# Designing a minibinder against a metal-sulfur cluster assembly factor

This site posed a problem of mixed chemistry. Much of it consisted of loops, where an acidic side chain, hydroxyls and backbone groups lay among prolines and other nonpolar residues. A binder had to cover the greasy surfaces without depriving the polar groups of partners. The target was a metal-sulfur cluster assembly factor, possibly just one domain of it, and the binder had three helices and 67 residues.

Target sequence: MITKKKIIEALKEVVDPELGLNVIDLGLIYDIKVEKEKVFVKMTLTSSFCPMSQFLVNEVENKIKEIGAKDVKVQVVFKPPWSPERMSKKARKLLGFK

Starting binder: DRRERYRRRARRYERAFVARYRRNGAVRSAFARLMRGEALSDRERRAYEQYRRDKRLFIRLIARLLQ

This is the structural model for those sequences.
């Protein structure tokens, strides 16, 4: 059974190559909706210019499929805009601020 | 309000960062090679590392606006 909790744990393995931190710790995942084996993800990026954006979206989709999802939709949004306060304490420490 | 002041100032930092790298061929080439799992030239590696340093700096700068 696919749950939001399983998806979150799986997505901790998806690393943003521009920063070297995972998408959960960066606070890039805004929403996850699960309907049986269908998953919808709403996510953002740390800036409007992100040359690795499609790669990152594909990695999110692929990771969720790896845990058993049959249909995964990933929507990239910029409202609300991302901010550093969405980062975990661990991620802030690694980037050198509190 | 404080939230809007943050967004306005953060957009200025973001625009400066984007302007520096948007048309940088070595950075774009480096990311294209990384997506294909290919090795980077010395020039591409230097550009990629500088990009990452500047992006971390950009994030630290906008984080300061929230404090």
């Amino acid at each position: 059974m696919i749950t939001k909790k399983k998806i979150i744990e799986a997505l901790k393995e998806v690393v943003d190559p521009e920063l070297g931190l995972n998408v959960i710790d960066l606070g890039l995942i805004y929403d996850i909706k699960v309907e049986k084996e269908k998953v919808f993800v709403k996510m953002t990026l740390t800036s409007s210019f992100c040359p690795m954006s499609q790669f990152l979206v594909n990695e999110v989709e692929n990771k969720i499929k790896e845990i058993g999802a049959k249909d995964v939709k990933v929507q990239v949004v910029f409202k609300p805009p991302w901010s550093p306060e969405r980062m975990s304490k661990k991620a802030r420490k690694l980037l050198g601020f509190k | 309000d404080r939230r809007e002041r943050y967004r306005r100032r953060a957009r200025r930092y973001e625009r400066a960062f984007v302007a520096r790298y948007r048309r940088n061929g070595a950075v774009r080439s480096a990311f294209a090679r990384l997506m294909r799992g290919e090795a980077l030239s010395d020039r591409e590696r230097r550009a990629y590392e500088q990009y990452r340093r500047d992006k971390r700096l950009f994030i630290r700068l906008i984080a300061r606006l929230l404090q």

No experimental measurements stand behind these structures and outcomes; all are predictions. Each mutant was compared with the parent sequence, the best design up to that point. Edits always refer to binder residues.

## Y6D + E14Q + L66M

Y6D + E14Q + L66M was predicted to bind far worse than the parent sequence. In helix 1, D6 lost the tyrosine's packing against target S83, and Q14 traded the glutamate's hydrogen bonds to target S48 for one to the target's T46 backbone. M66 only grazed target E85. A neutral amide may suit this serine loop less well than a carboxylate, but any of the losses could have mattered.

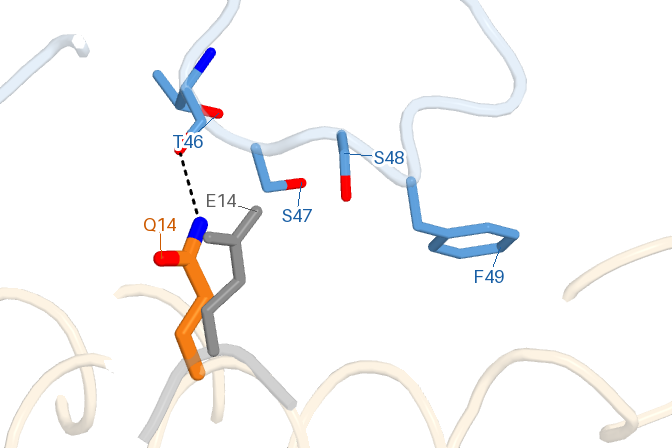
E14Q beside target T46, S47, S48 and F49, with the old side chain gray, the new one orange and target residues blue. Dashes in these pictures mark polar contacts in a single prediction; a bond that most other predictions lack is treated as absent in the text.

## V18I + Y21H + Y48W

With V18I + Y21H + Y48W in the binder, predicted affinity rose, and this mutant became the parent sequence. Y48, in helix 3, had hydrogen-bonded to the backbone of target P17, whereas W48 lay against target P17 and E18. I18 kept valine's contact with target F49, which position 21 still only brushed. The larger nonpolar surfaces of tryptophan and isoleucine plausibly covered these loops better.

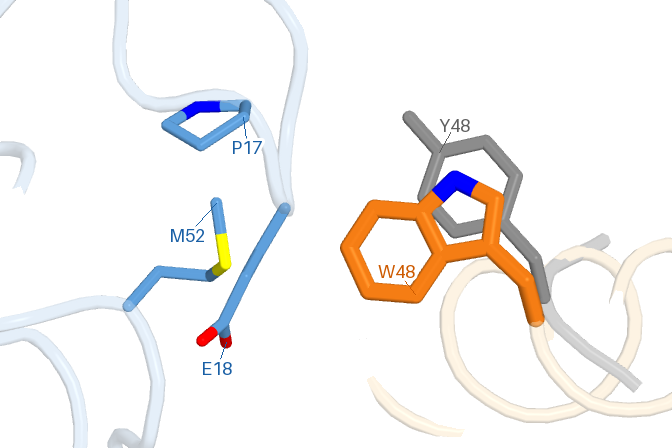
Y48W beside target P17, E18 and M52.

## I18F + F58H + R60T

Against the parent sequence, I18F + F58H + R60T likely lost heavily on binding. No reliable complex emerged, so only the old contacts offered clues. Phenylalanine may have been too bulky against target F49, and threonine too short to repeat R60's hydrogen bond to the target's L95 backbone. F58 had scarcely met the target.

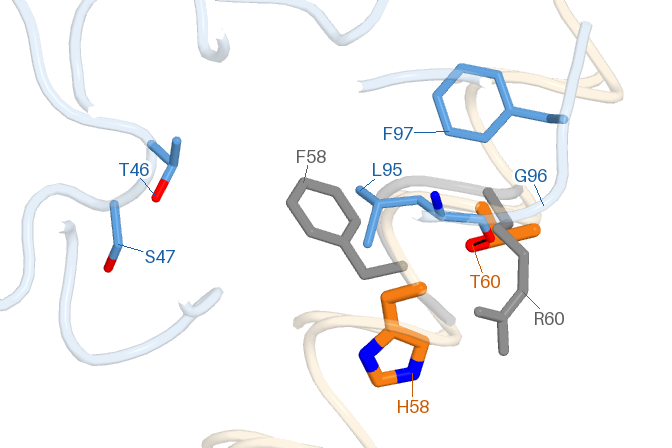
R60T and F58H with target T46, S47, L95, G96 and F97.

## R56Q + I59W + L66E

R56Q + I59W + L66E scored far worse in predicted binding, and its placement was uncertain. I59, in helix 3, had nestled among target L19, W82, P84, L95 and F97, a space that tryptophan may have overfilled. L66E put an acid where leucine had met target E85, inviting repulsion, while R56Q altered a contact with target L95.

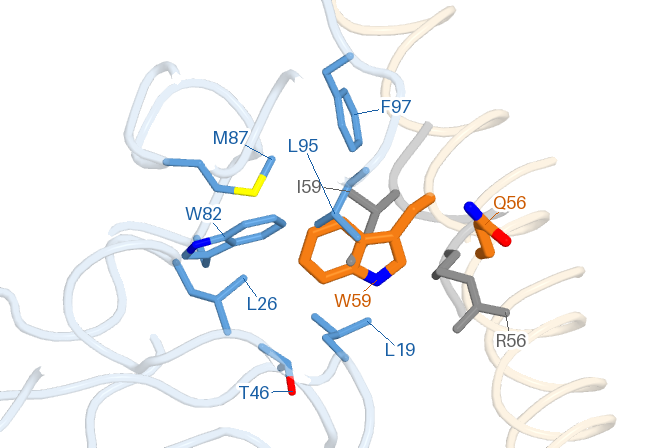
I59W and R56Q with target L19, W82, L95 and F97.

## L34Y + W48N + R52H + A63Y

Introducing L34Y + W48N + R52H + A63Y made expected affinity fall sharply and left no dependable pose. The edits removed the indole covering target P17 and E18, along with the arginine bonded to their backbone. Tyrosine may also have crowded target P84 and F97, where alanine had fitted. L34 had been marginal to the interface.

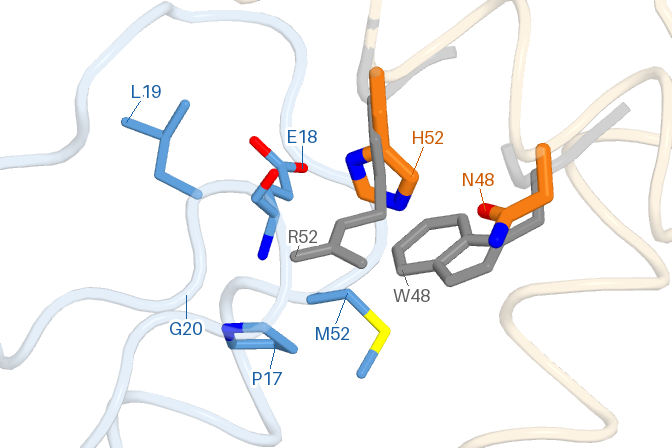
R52H and W48N along target P17, E18, L19 and G20.

## R3Y + E14Q + Y51S + K55D

R3Y + E14Q + Y51S + K55D likely lost to the parent sequence by a wide margin, with no convincing complex. Binder Y51 and K55 had both engaged target E18, through a hydrogen bond and a salt bridge respectively. Aspartate would probably repel that glutamate, and serine could hardly replace the ring against target F49. E14's bonds to target S48 were also at stake, although R3 had no stable contact in this parent.

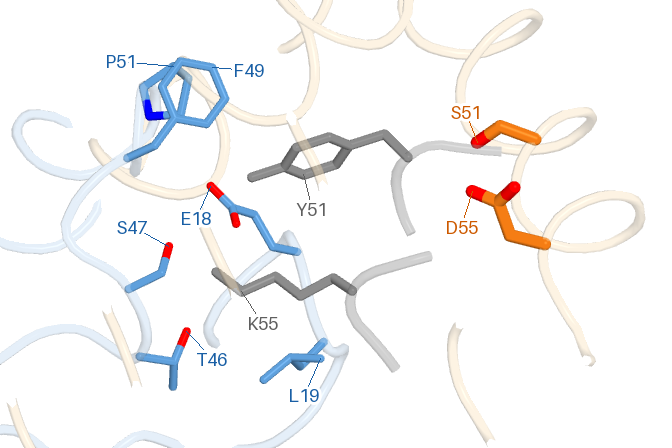
K55D and Y51S laid onto the earlier design's pose, near target E18, L19, T46 and F49.

## Y51F + R52K + R56A

Y51F + R52K + R56A came out about equivalent in predicted binding and was not carried forward. F51 gave up the hydrogen bond to target E18 but packed against target E18, F49 and P51. K52 lost arginine's backbone bonds while still touching target E18, and A56 largely withdrew from target L95. Unless gains masked losses, the tyrosine hydroxyl and both arginines were dispensable.

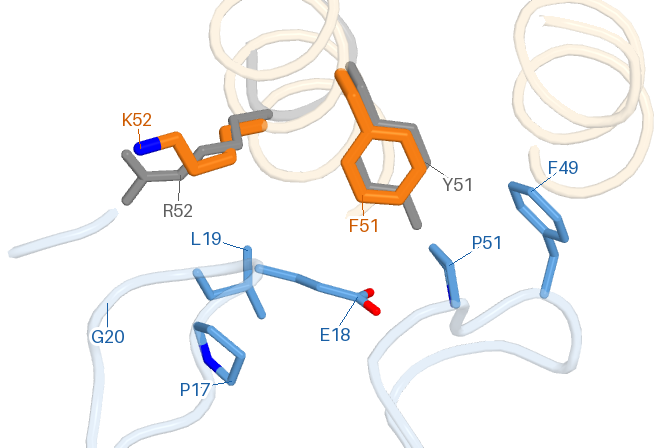
Y51F and R52K with target P17, E18, F49 and P51.

## F31Y + I59Y + Q67I

When F31Y + I59Y + Q67I went in, modelled affinity dropped steeply and the binder could not be placed reliably. F31, in helix 2, had rested on target P51 and M52, and I59 in the hydrophobic pocket. The tyrosines may have buried hydroxyls without partners, with added crowding at position 59. Q67 had made no lasting contact.

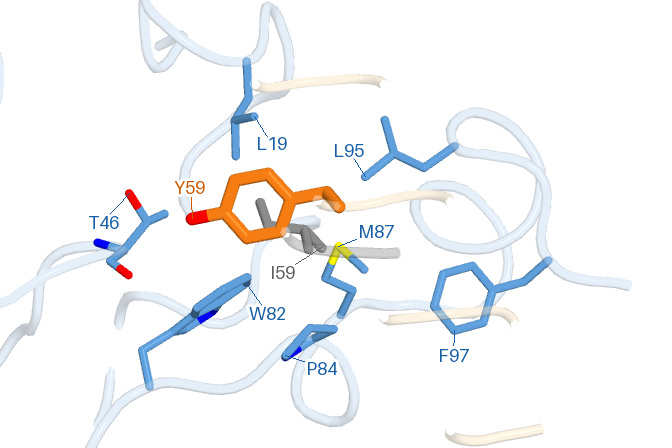
I59Y among target L19, W82, P84, L95 and F97.

## Y51K + I59R + R60Y + A63F

Compared with the parent sequence, Y51K + I59R + R60Y + A63F likely bound far more weakly, and its pose was unresolved. Arginine at 59 would bring charge into nonpolar surroundings, and phenylalanine at 63 would demand room near target P84 and F97. The ring against target F49 and the arginine bonded to target L95 were removed too, so no single cause stood out.

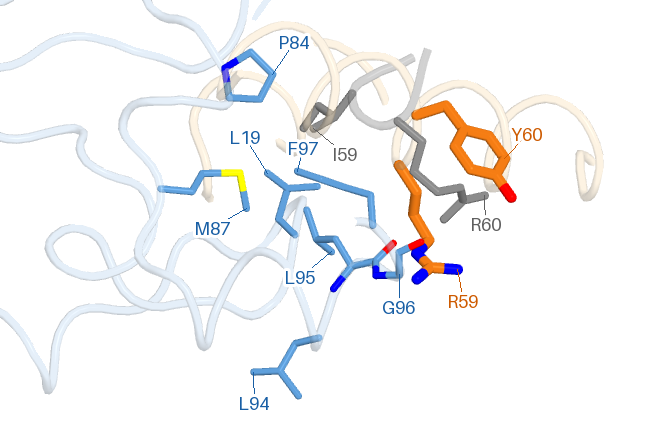
I59R and R60Y laid onto the earlier design's pose, near target L19, P84, L95 and F97.

## D1S + R23H + M35N + R43E

D1S + R23H + M35N + R43E was computed to bind better and became the parent sequence. Only position 35, in helix 2, touched the target. Methionine had leaned on target M52 and F55; asparagine kept the M52 contact and hydrogen-bonded to the target's P51 backbone. Binder L34 also settled against target M52. An amide satisfying a backbone group was a plausible gain, though the other edits could have contributed.

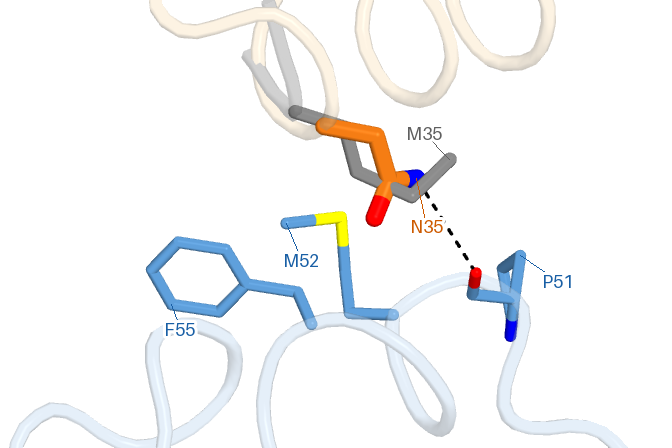
M35N beside target P51, M52 and F55.

## G25R + R28N + R33K

Adding G25R + R28N + R33K raised predicted affinity, and the mutant took over as the parent sequence. None of these helix 2 positions held a target contact before or after. Elsewhere, binder Y51 gained packing against target P51, while F31 lost target M52 and K55 lost some packing on target E18. These shifts did not explain the result, though replacing glycine may have steadied the helix.

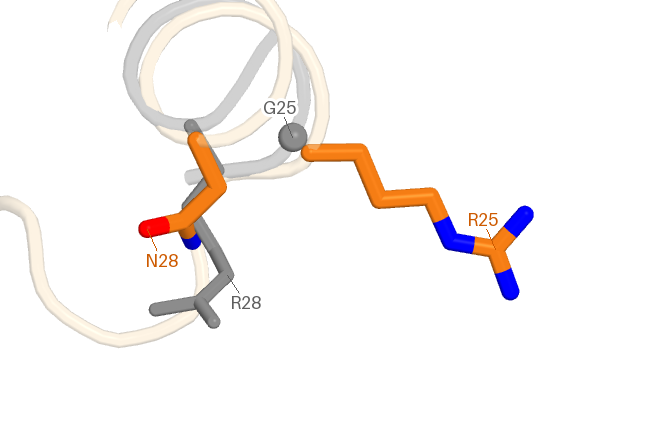
G25R and R28N, with no target residue close enough to be drawn.

## N35T + I59M + I62W

Against the parent sequence, N35T + I59M + I62W likely lost badly. T35 lacked asparagine's hydrogen bonds to the target backbone, and M59 retained target L19 and W82 but let go of L95 and F97. W62 spread from target P84 onto W82 and S83, while binder Y6 lost that same serine. The extra aromatic surface apparently could not make up for these losses.

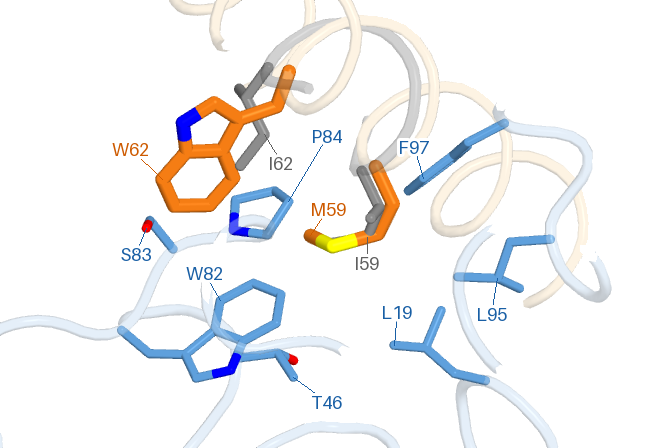
I59M and I62W with target L19, W82, S83, P84, L95 and F97.

## I18V + L34M + R56E

I18V + L34M + R56E was worse in predicted binding. The edited positions kept their respective target partners, F49, M52 and L95, but binder F31 and Y51 both lost target F49, and Y51 also lost target P51. The smaller valine may have loosened this cluster, or the charge reversal at 56 may have been unfavorable.

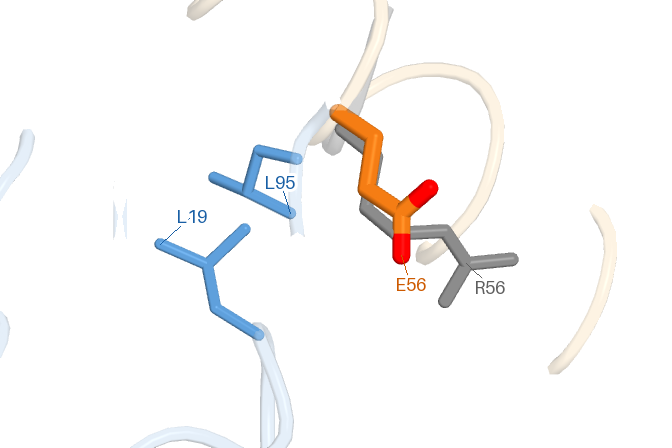
R56E beside target L19 and L95.

## R3G + I18V + R52L + L66T

With R3G + I18V + R52L + L66T, computed affinity fell a long way. G3 forfeited a salt bridge to target E85, and T66 no longer reached target P84, although V18 still met target F49. Leucine at 52 could not hydrogen-bond to the target's P17 backbone, and binder W48 came off target P17 and E18. Several small supports seemed to have gone together.

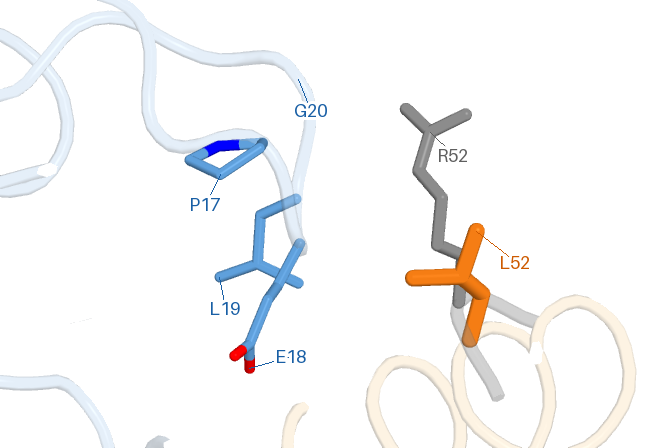
R52L along target P17, E18, L19 and G20.

## Y6L + R52L + F58Y

Y6L + R52L + F58Y likely fell far short of the parent sequence in binding. L6 lost target S83, while position 58 stayed peripheral. L52 again lacked the backbone bond, and binder W48 again left target P17. Since lysine had been tolerated without that bond, position 52 may simply prefer a long, positive side chain near target E18.

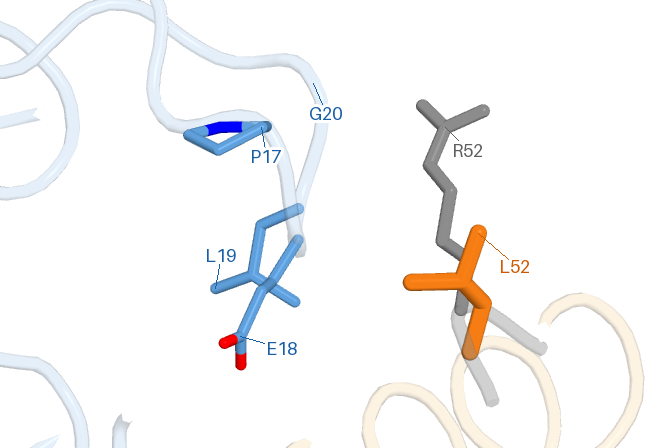
R52L beside the target loop from P17 to G20.

## F31E + R52H + A63E

F31E + R52H + A63E gave far worse predicted binding and no trustworthy pose. F31 had covered target F49 and P51, and A63 target P84 and F97. Carboxylates on these nonpolar patches would probably shed water without finding partners. Histidine also removed the long cation beside target E18.

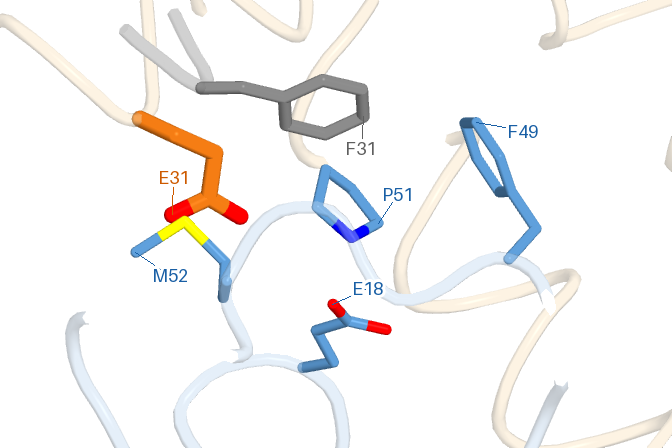
F31E laid onto the earlier design's pose, near target E18, F49, P51 and M52.

## Y6W + K55V + F58Y

Putting Y6W + K55V + F58Y into the binder cut expected affinity drastically and left its position undetermined. K55 had paired with target E18, hydrogen-bonded to target T46 and lain along target L19. Valine offered neither the charge nor the reach, a plausible cause, although the ring against target S83 and the peripheral ring at 58 changed as well.

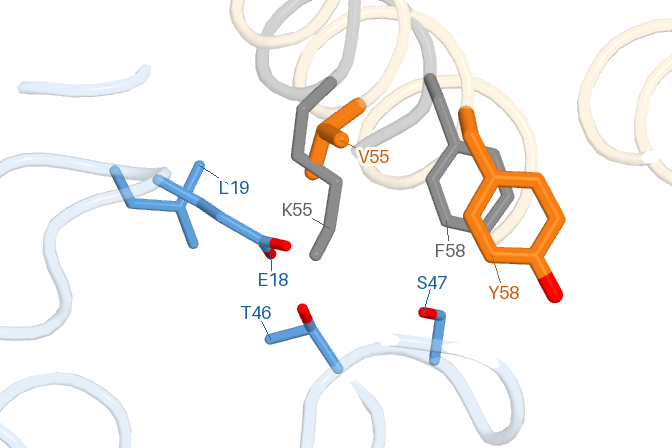
K55V and F58Y with target E18, L19, T46 and S47.

## E14D + F31T + Y51L

Relative to the parent sequence, E14D + F31T + Y51L likely suffered a large loss in binding, and no pose was credible. Aspartate kept E14's charge but may have been too short to bond with target S47 and S48. The other edits stripped away the aromatic rings that had covered target F49 and P51.

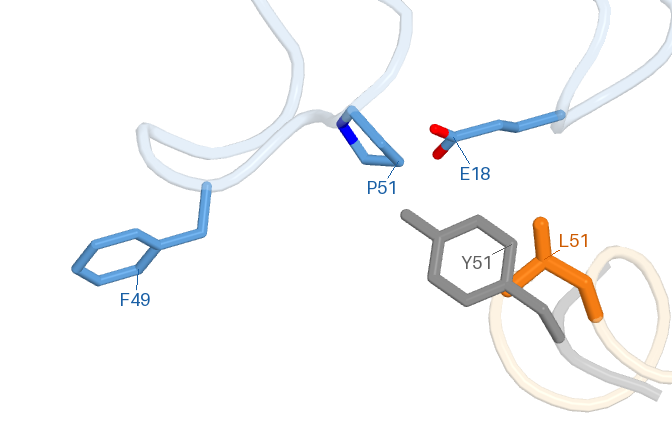
Y51L beside target E18, F49 and P51.

## K55L + I59M + R60I

K55L + I59M + R60I was far worse in modelled binding, with no well-defined complex. Leucine and isoleucine could not supply the side-chain bonds that K55 had made to target E18 and T46, or R60 to the target's L95 backbone. Methionine had already filled the pocket less completely in an earlier mutant.

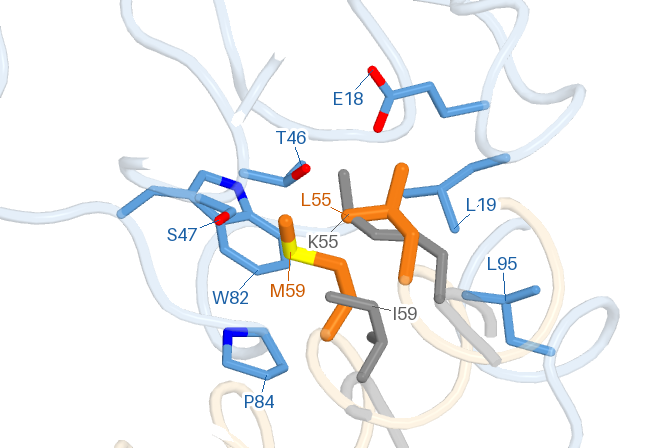
I59M and K55L laid onto the earlier design's pose, near target E18, L19, T46, W82 and L95.

## What the target wanted

The best design combined V18I + Y21H + Y48W, D1S + R23H + M35N + R43E and G25R + R28N + R33K. It was predicted to bind far better than the starting binder, with a confidently modelled interface.

Final binder: SRRERYRRRARRYERAFIARHRHNRAVNSAFAKLNRGEALSDEERRAWEQYRRDKRLFIRLIARLLQ

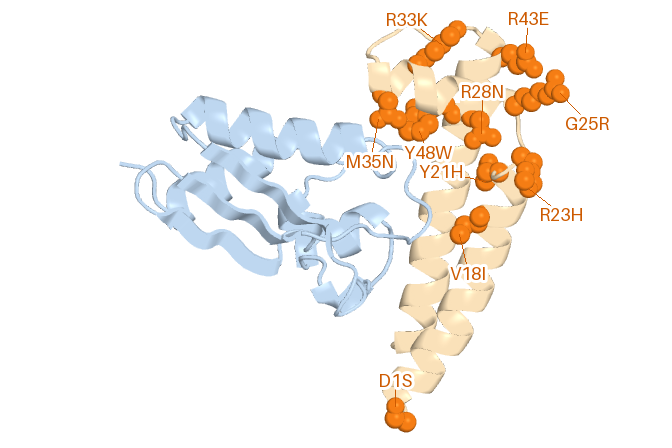
The final complex, with the target pale blue, the binder pale orange and side chains that differ from the start as orange spheres.

Because edits always came in groups, each positional preference remained an inference. For packing, the predictions favored isoleucine at binder position 59 among target L19, W82, L95 and F97, with a small alanine at 63. They favored covering target F49 and P51 with binder I18, F31 and an aromatic ring at 51, and laying W48 over target P17 and E18.

For polar contacts, they favored binder K55 and a long cation at 52 near target E18, glutamate at 14 for target S47 and S48, and N35 and R60 for the target backbone. Binder Y6 and L66 were worth keeping against target S83 to E85.

The predictions argued against bulk or charge at binder positions 59 and 63, polar replacements at 31, loss of the ring at 51, and acidic or purely nonpolar side chains at 55.